Mutating a minibinder against a DNA alkylation repair enzyme

A tryptophan, its broad aromatic ring set among acidic and basic side chains, is the most distinctive residue of this site. The target is a DNA alkylation repair enzyme from the Parcubacteria group, or possibly one domain of it, and the binder has 64 residues.

Target sequence: MDLAEIRKVLKKEANEKVKASFAKSILSAKKIYGVKVLALNNIAGKMKETNFNLVEKLWESKRFEEQLLAVKILGNFANKDPEQAIKLVEKFSKDISDWVVCDTLATQGIRKIAKTKQKEIFALSKKYISSKNLWQRRFAAVLLIELNRSGFDKKEIKKLAEKIKDDKEPYIKKAIIWLDKELKKY

Starting binder: MSKNSREDRLIEILTEITEYLAKKDPEVARSFLSFFYDVDPELTMDVLLNLGGFDPFSPVFPDF

The two are predicted to dock like this:
Amino acid sequence: MDLAEIRKVLKKEANEKVKASFAKSILSAKKIYGVKVLALNNIAGKMKETNFNLVEKLWESKRFEEQLLAVKILGNFANKDPEQAIKLVEKFSKDISDWVVCDTLATQGIRKIAKTKQKEIFALSKKYISSKNLWQRRFAAVLLIELNRSGFDKKEIKKLAEKIKDDKEPYIKKAIIWLDKELKKY
Amino acid sequence: MSKNSREDRLIEILTEITEYLAKKDPEVARSFLSFFYDVDPELTMDVLLNLGGFDPFSPVFPDF
């Protein structure tokens, strides 16, 4: 599917009630179609080959569902070109402005390269763990969850996570609880 | 069947359960989602996006 075909499907699947709901929960100036995640997963699942140019075009549109699709498609093909995938993750991480894109990029976006790019992902977590941007701090915390799942050194994860243990933001407190549970699984 | 198909099936089932609970009492649906977020945040995020993108910690809940 190309960009025009994707947009045709997004417009077809758009729902005004879902759009209104997203507008209340998304704290950014992004345009919203109102497309449920199962429809987005279906679009992403129809991508049969790597197309990082399409991923960049979807991200640069600044439309909520297009950015979410960009991250899902990137994650599905990240292991086909890990060098380019990590560069795109680093590029996208500069513009994180909501919890949905934050968590999707930190999980689905990097999962297939978490083992082969452990050092770069940990460096990215270190870069953002003290950010003034709430979503970049949460992104940093959720990256540590995926690093743990990949077998990265738990002592290093715990050491870095100490920087946010007293964070006042509910989203960060919840990320710490989630990380602590993940660290206990293995 | 693919791994994505099984994950999508879970999202579908949990969405339908949440919508049923919300028709009975929106506070019960909110409590279920808040509890499940603590159990499996990644899956719960996808359920919320399928319901309408609500943050489980927001005072605003989907209008079912």

Nothing here comes from an assay: every structure and outcome is a computed prediction.

The tryptophan is the target's Trp99, and the binder's Met45 and Pro56 start out against it. The binder's first helix lies by the target's Leu38, its second reaches Arg138 and Lys174, and its third runs from Trp178 to Val37 before giving way to a long terminal loop. Each step mutates the binder in the best design so far and is compared with that design.

Q: What does S58Q+F64Y do to the starting design?

A: Predicted binding is greatly improved, and both mutations are carried forward. These loop positions have no steady contact with the target before or after. Elsewhere, the binder's Met45 gains packing on the target's Val100, and Leu49 gains packing on the target's Phe64 and a backbone hydrogen bond with Val37, while Asp55 leaves Trp99. The third helix may be seated better, but the contacts do not show why, or which mutation is responsible.

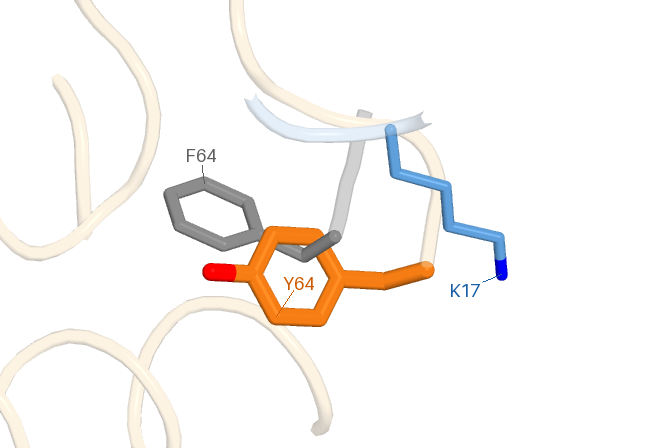
F64Y near the target's Lys17, with the old side chain gray, the new one orange and target residues blue, as in every close-up. These views use one predicted model apiece and draw its polar contacts as dashes; the discussion ignores those that don't recur across predictions.

Q: How does D8H+Y37E fare?

A: It is predicted to bind far worse, and no reliable pose emerges. The binder's Asp8 packs on the target's Leu38 and hydrogen bonds to Asn41, while its Tyr37 hydrogen bonds to Arg138 and rests on Lys174. Glutamate might seem suited to those basic residues, but it lacks tyrosine's ring and reach, and histidine is bulkier than aspartate. Either could be costly.

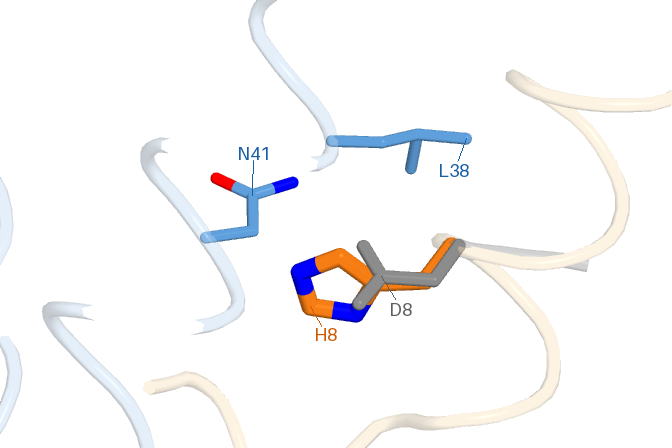
D8H beside the target's Leu38 and Asn41, with the variant laid onto the earlier design's pose.

Q: What happens with E42D+V60T?

A: Predicted binding is sharply reduced, and the binder's placement becomes uncertain. Its Glu42 forms salt bridges with the target's Arg111 and Arg149 and packs on Thr107 and Trp178, despite the like charge of Glu146 nearby. Aspartate keeps the charge but is one carbon shorter. Since the binder's Val60 has no steady contact, lost reach is the likelier cause.

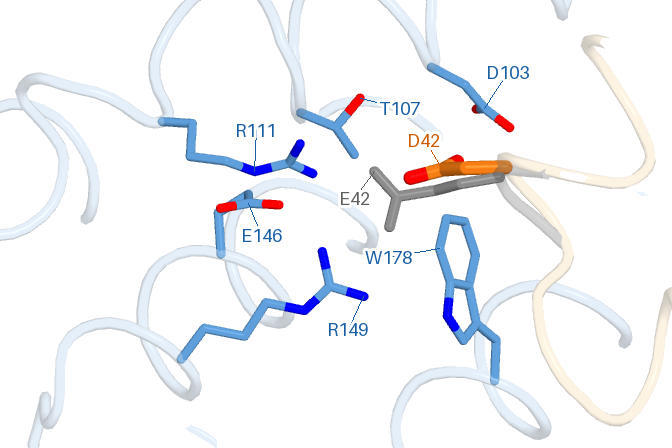
E42D among the target's Thr107, Arg111, Arg149 and Trp178, with the variant laid onto the earlier design's pose.

Q: What about E42D+M45E?

A: This pair comes out far behind in the prediction. The binder's Asp42 keeps both salt bridges but loses the target's Thr107. Glu45 gives up methionine's packing on Val100 and gains a salt bridge with Arg138, at the price of a negative charge beside Asp103. The binder's Tyr37 also loses its bond to Arg138, and Asp38 trades its salt bridge with Lys174 for one with Lys181. New charge pairs apparently do not make up for the disruption.

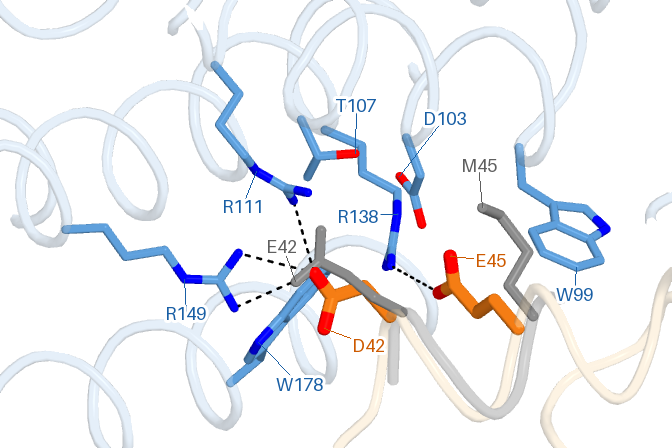
E42D+M45E with the target's Trp99, Asp103, Arg111, Arg138 and Arg149.

Q: Where does M45F+P56F land?

A: It is predicted to impair binding severely. The binder's Met45 lies across the target's Trp99, Val100 and Asp103, whereas Phe45 keeps only Trp99. Phe56 loses the contact that proline makes with that tryptophan. The pose shifts, bringing the binder's Phe54 onto Ser25 and Trp99 but breaking the links from Tyr37 to Arg138 and from Asp38 to Lys174. A rigid ring may fit less well than flexible methionine, and proline may help shape the loop.

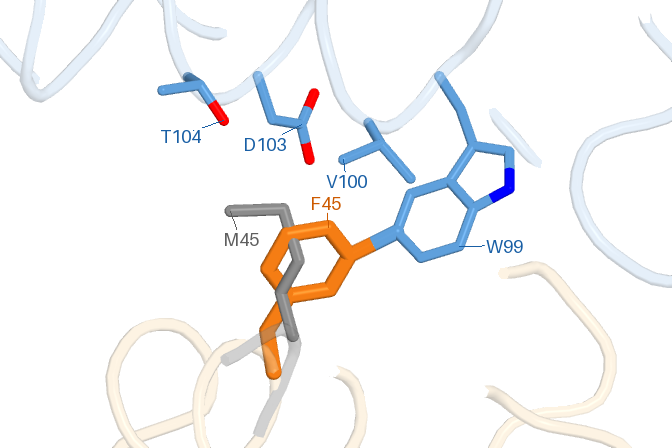
M45F beside the target's Trp99, Val100, Asp103 and Thr104.

Q: How does the prediction respond to D8E+F57Y?

A: Predicted binding is much reduced, with no dependable pose. Each mutation adds little: a carbon to the binder's Asp8, which bonds to the target's Asn41, and a hydroxyl to its Phe57, which packs on Tyr171 and Lys174. One or both positions may have little room to spare.

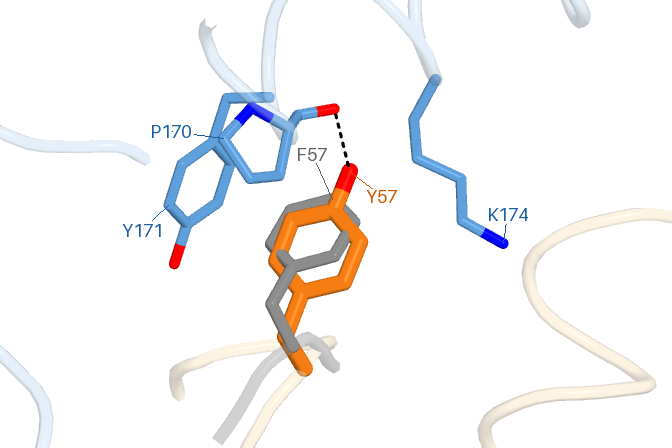
F57Y near the target's Pro170, Tyr171 and Lys174.

Q: What is the effect of Y37W+F54H?

A: The variant is predicted to bind much worse, and its position is unresolved. Tryptophan is larger than the binder's Tyr37 and lacks the hydroxyl suited to bonding with the target's Arg138. The binder's Phe54 only grazes Ser25 and Trp99, so any cost of the more polar histidine is harder to trace to the interface.

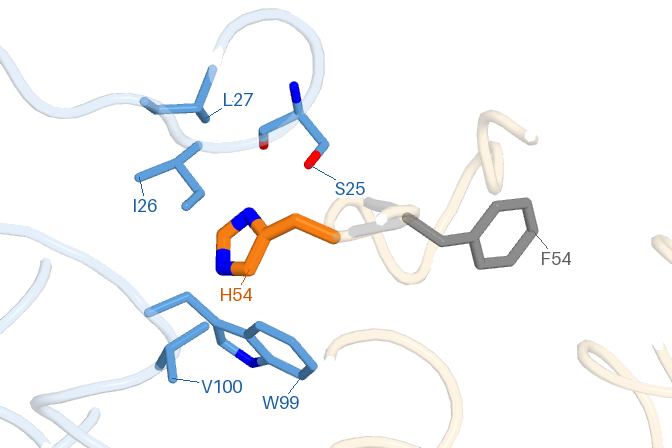
F54H near the target's Ser25, Trp99 and Val100.

Q: And N4Q+L49Q?

A: It falls far behind in the prediction, without a trustworthy pose. The binder's Asn4 has no lasting contact, but its Leu49 nestles among the target's Phe22, Val37, Phe64 and Val100. Glutamine would put a polar amide in this hydrophobic pocket, which is the more plausible source of the loss.

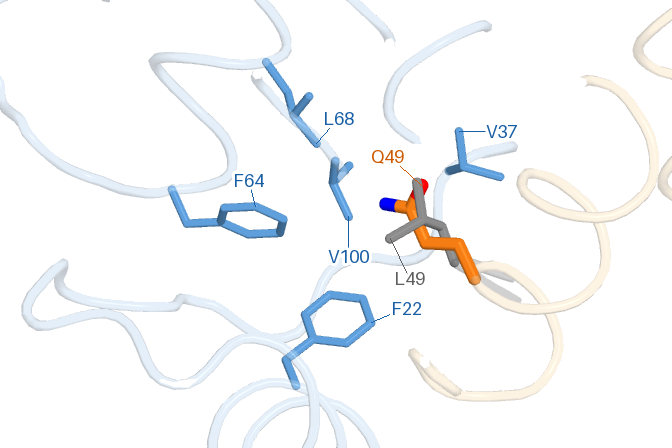
L49Q among the target's Phe22, Val37, Phe64, Leu68 and Val100.

Q: What comes of F54W+V60A?

A: Predicted binding is heavily reduced. The binder's Trp54 brushes the target's Ser25 and Trp99 as lightly as phenylalanine does, and position 60 has no steady contact either way. The binder's Leu49 does lose its packing on the target's Phe64, but the contacts leave so large a drop mostly unexplained.

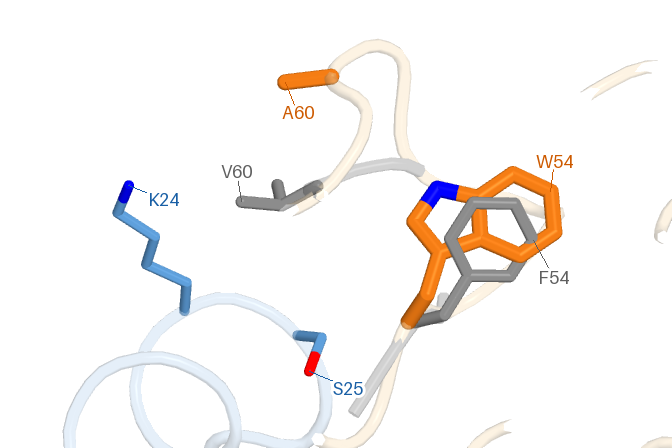
F54W+V60A near the target's Lys24 and Ser25.

Q: How does Y37F+E42D compare?

A: It is predicted to bind far worse and cannot be placed with confidence. Phenylalanine keeps the ring of the binder's Tyr37 but has no hydroxyl for the target's Arg138, while aspartate shortens the side chain lying on Thr107. E42D has now fared badly with three different partners, which casts suspicion on it without isolating it.

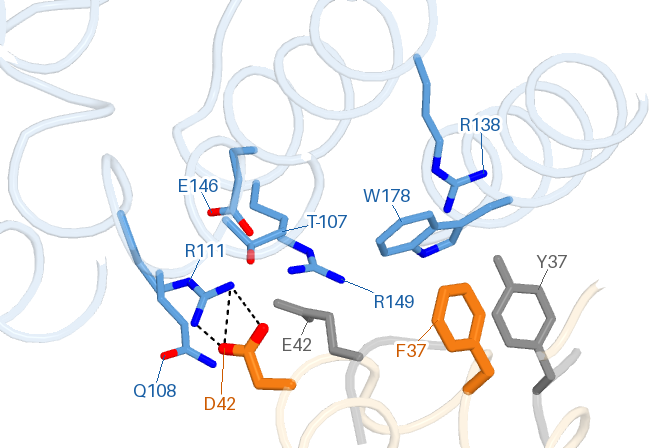
Y37F+E42D with the target's Thr107, Arg111, Arg138, Arg149 and Trp178.

Q: What does D8V+N50D do?

A: It is predicted to impair binding greatly, leaving the pose in doubt. Valine cannot make the side-chain hydrogen bond from the binder's position 8 to the target's Asn41. The binder's Asn50 packs along Lys36, Val37 and Leu38 and bonds to the backbone of Leu38. If its amide is the donor there, aspartate cannot stand in.

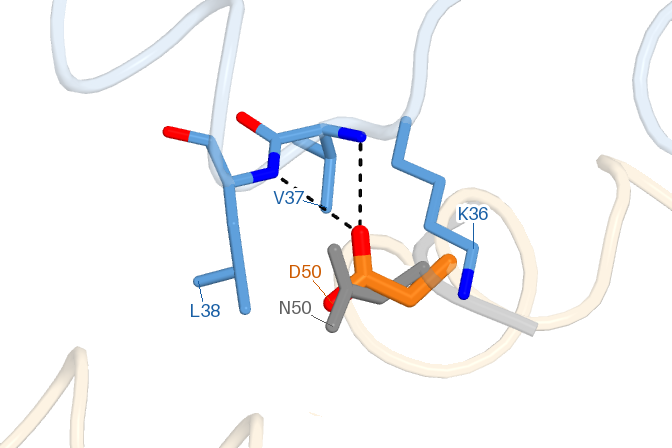
N50D beside the target's Lys36, Val37 and Leu38.

Q: How does D8I+L49F turn out?

A: It comes out far behind in the prediction, with no convincing pose. Isoleucine at the binder's position 8 could suit the target's Leu38 but offers Asn41 no polar partner. Phenylalanine keeps position 49 hydrophobic, yet may be too large for the space between the target's Phe22, Val37, Phe64 and Val100.

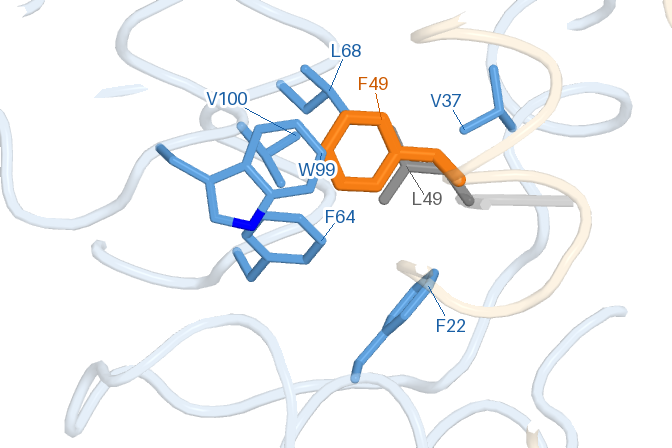
L49F among the target's Phe22, Val37, Phe64 and Val100.

Q: What follows from D8T+L49E?

A: Predicted binding is strongly reduced, and the arrangement of the complex is uncertain. Threonine can hydrogen bond, but from the binder's position 8 it may not reach the target's Asn41. Glutamate in place of Leu49 would bury a charge against Phe22, Val37 and Val100, which is usually expensive.

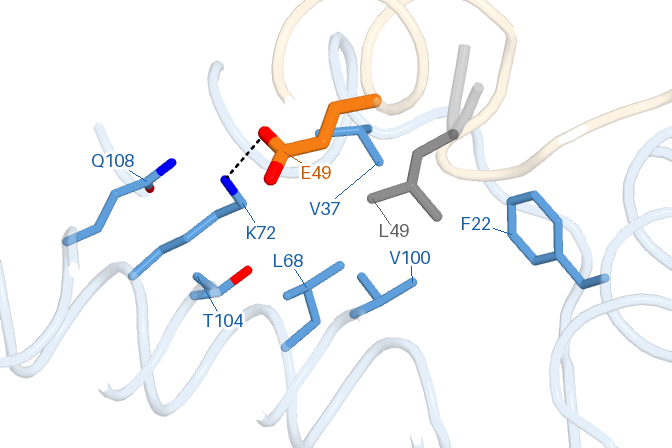
L49E with the target's Phe22, Val37, Leu68, Lys72 and Val100.

Q: What about D46T+L49F?

A: This variant is predicted to bind much worse, with no reliable placement. The binder's Asp46 makes only glancing contact with the target's Val37, Lys72 and Gln108, so suspicion falls mainly on Phe49. With glutamine, glutamate and phenylalanine all appearing in losing pairs, the pocket seems to need both leucine's size and its nonpolar character.

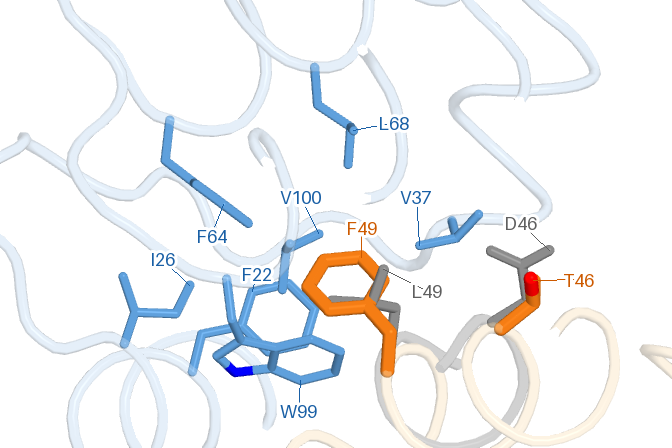
D46T+L49F with the target's Phe22, Val37, Phe64 and Val100.

Q: What happens with D8H+D38Q?

A: Predicted binding is greatly reduced. The binder's His8 still packs on the target's Leu38 but loses the bond to Asn41. Gln38 gives up aspartate's salt bridge with Lys174, instead packing on Trp178 and hydrogen bonding to Arg149 and Lys181. The pose shifts, parting the binder's Tyr37 from Arg138 and its Glu42 from Thr107. The new contacts seem a poor exchange for the old.

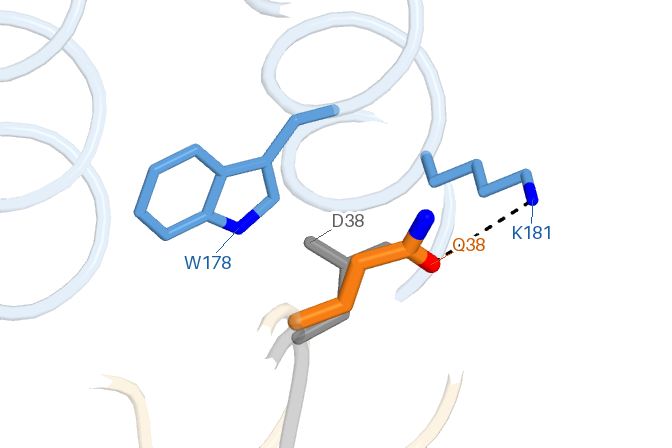
D38Q beside the target's Trp178 and Lys181, with the old binder laid onto the new pose.

Q: How does F57V+Q58D fare?

A: It is predicted to impair binding markedly. The binder's Phe57 packs on the target's Tyr171 and Lys174, while the smaller valine keeps Tyr171 and swaps Lys174 for Pro170. Position 58 has no steady contact before or after, but the change removes the glutamine from the first step. Either the lost ring or an altered loop could be responsible.

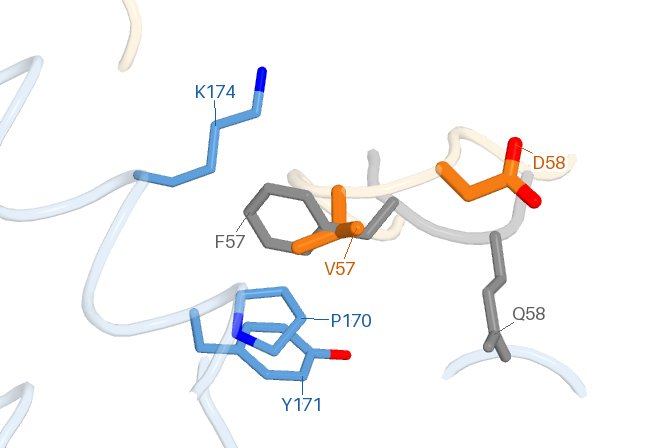
F57V+Q58D near the target's Pro170, Tyr171 and Lys174.

Q: Where does G52A+F54V land?

A: It lands far behind in the prediction, and no dependable pose is found. The backbone of the binder's Gly52 hydrogen bonds with the target's Ser21 and Phe22, a close approach that even a methyl group might disturb. Valine also removes the ring of the binder's Phe54, which may support the loop despite hardly meeting the target.

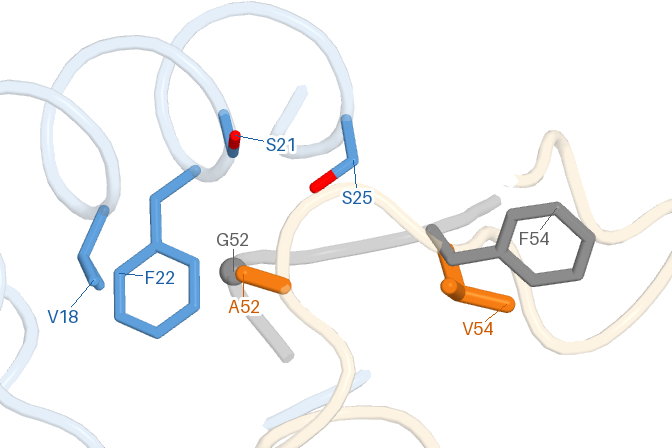
G52A+F54V beside the target's Val18, Ser21, Phe22 and Ser25.

Q: What does D8N+E12R do?

A: It is predicted to bind better and becomes the best design so far. The binder's Asn8, close to aspartate in size and shape, keeps the packing on the target's Leu38 and the hydrogen bond to Asn41. Arg12 packs on Leu38, which glutamate only skims. The pair also makes this helix less negative beside a lysine-rich stretch of the target. Packing or charge could explain the gain, and neither mutation can claim it alone.

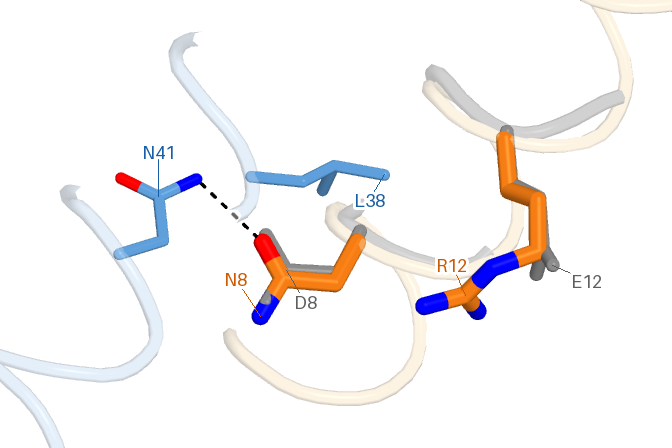
D8N+E12R beside the target's Leu38 and Asn41.

The best design overall carries D8N+E12R+S58Q+F64Y. It is predicted to bind far better than the start, with a confidently modelled interface.

Final binder: MSKNSRENRLIRILTEITEYLAKKDPEVARSFLSFFYDVDPELTMDVLLNLGGFDPFQPVFPDY

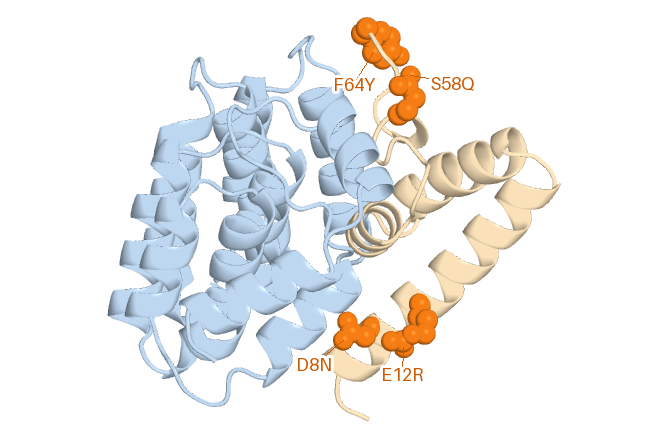
The whole final complex, with the target pale blue, the binder pale orange and the side chains that differ from the start as orange spheres.

What this target wants has to be inferred from paired mutations. At the center, the predictions favor leucine at binder position 49 for the hydrophobic pocket and flexible, uncharged methionine at 45 over the target's Trp99 and Val100. On the basic side, they favor a full-length glutamate at binder position 42 for Arg111 and Arg149, tyrosine at 37 for Arg138, and aspartate at 38 for Lys174. Around the target's Leu38, they favor asparagine at binder position 50 and a short polar residue at 8 that bonds to Asn41, best of all asparagine paired with arginine at 12.

In the binder's loop, the predictions favor keeping Gly52, Phe54, Pro56 and Phe57, along with Gln58 and Tyr64. Its contacts are less settled: in the final model, the binder's Phe57 lies on the target's Ser25 and Trp99, Phe61 on Trp99, Tyr171 and Lys174, and Tyr64 on Pro170. The predictions argue against polar or bulky residues at binder position 49, a charge or ring at 45, a shorter acid at 42, larger or branched side chains at 8, and treating a loop position as free because it makes little contact.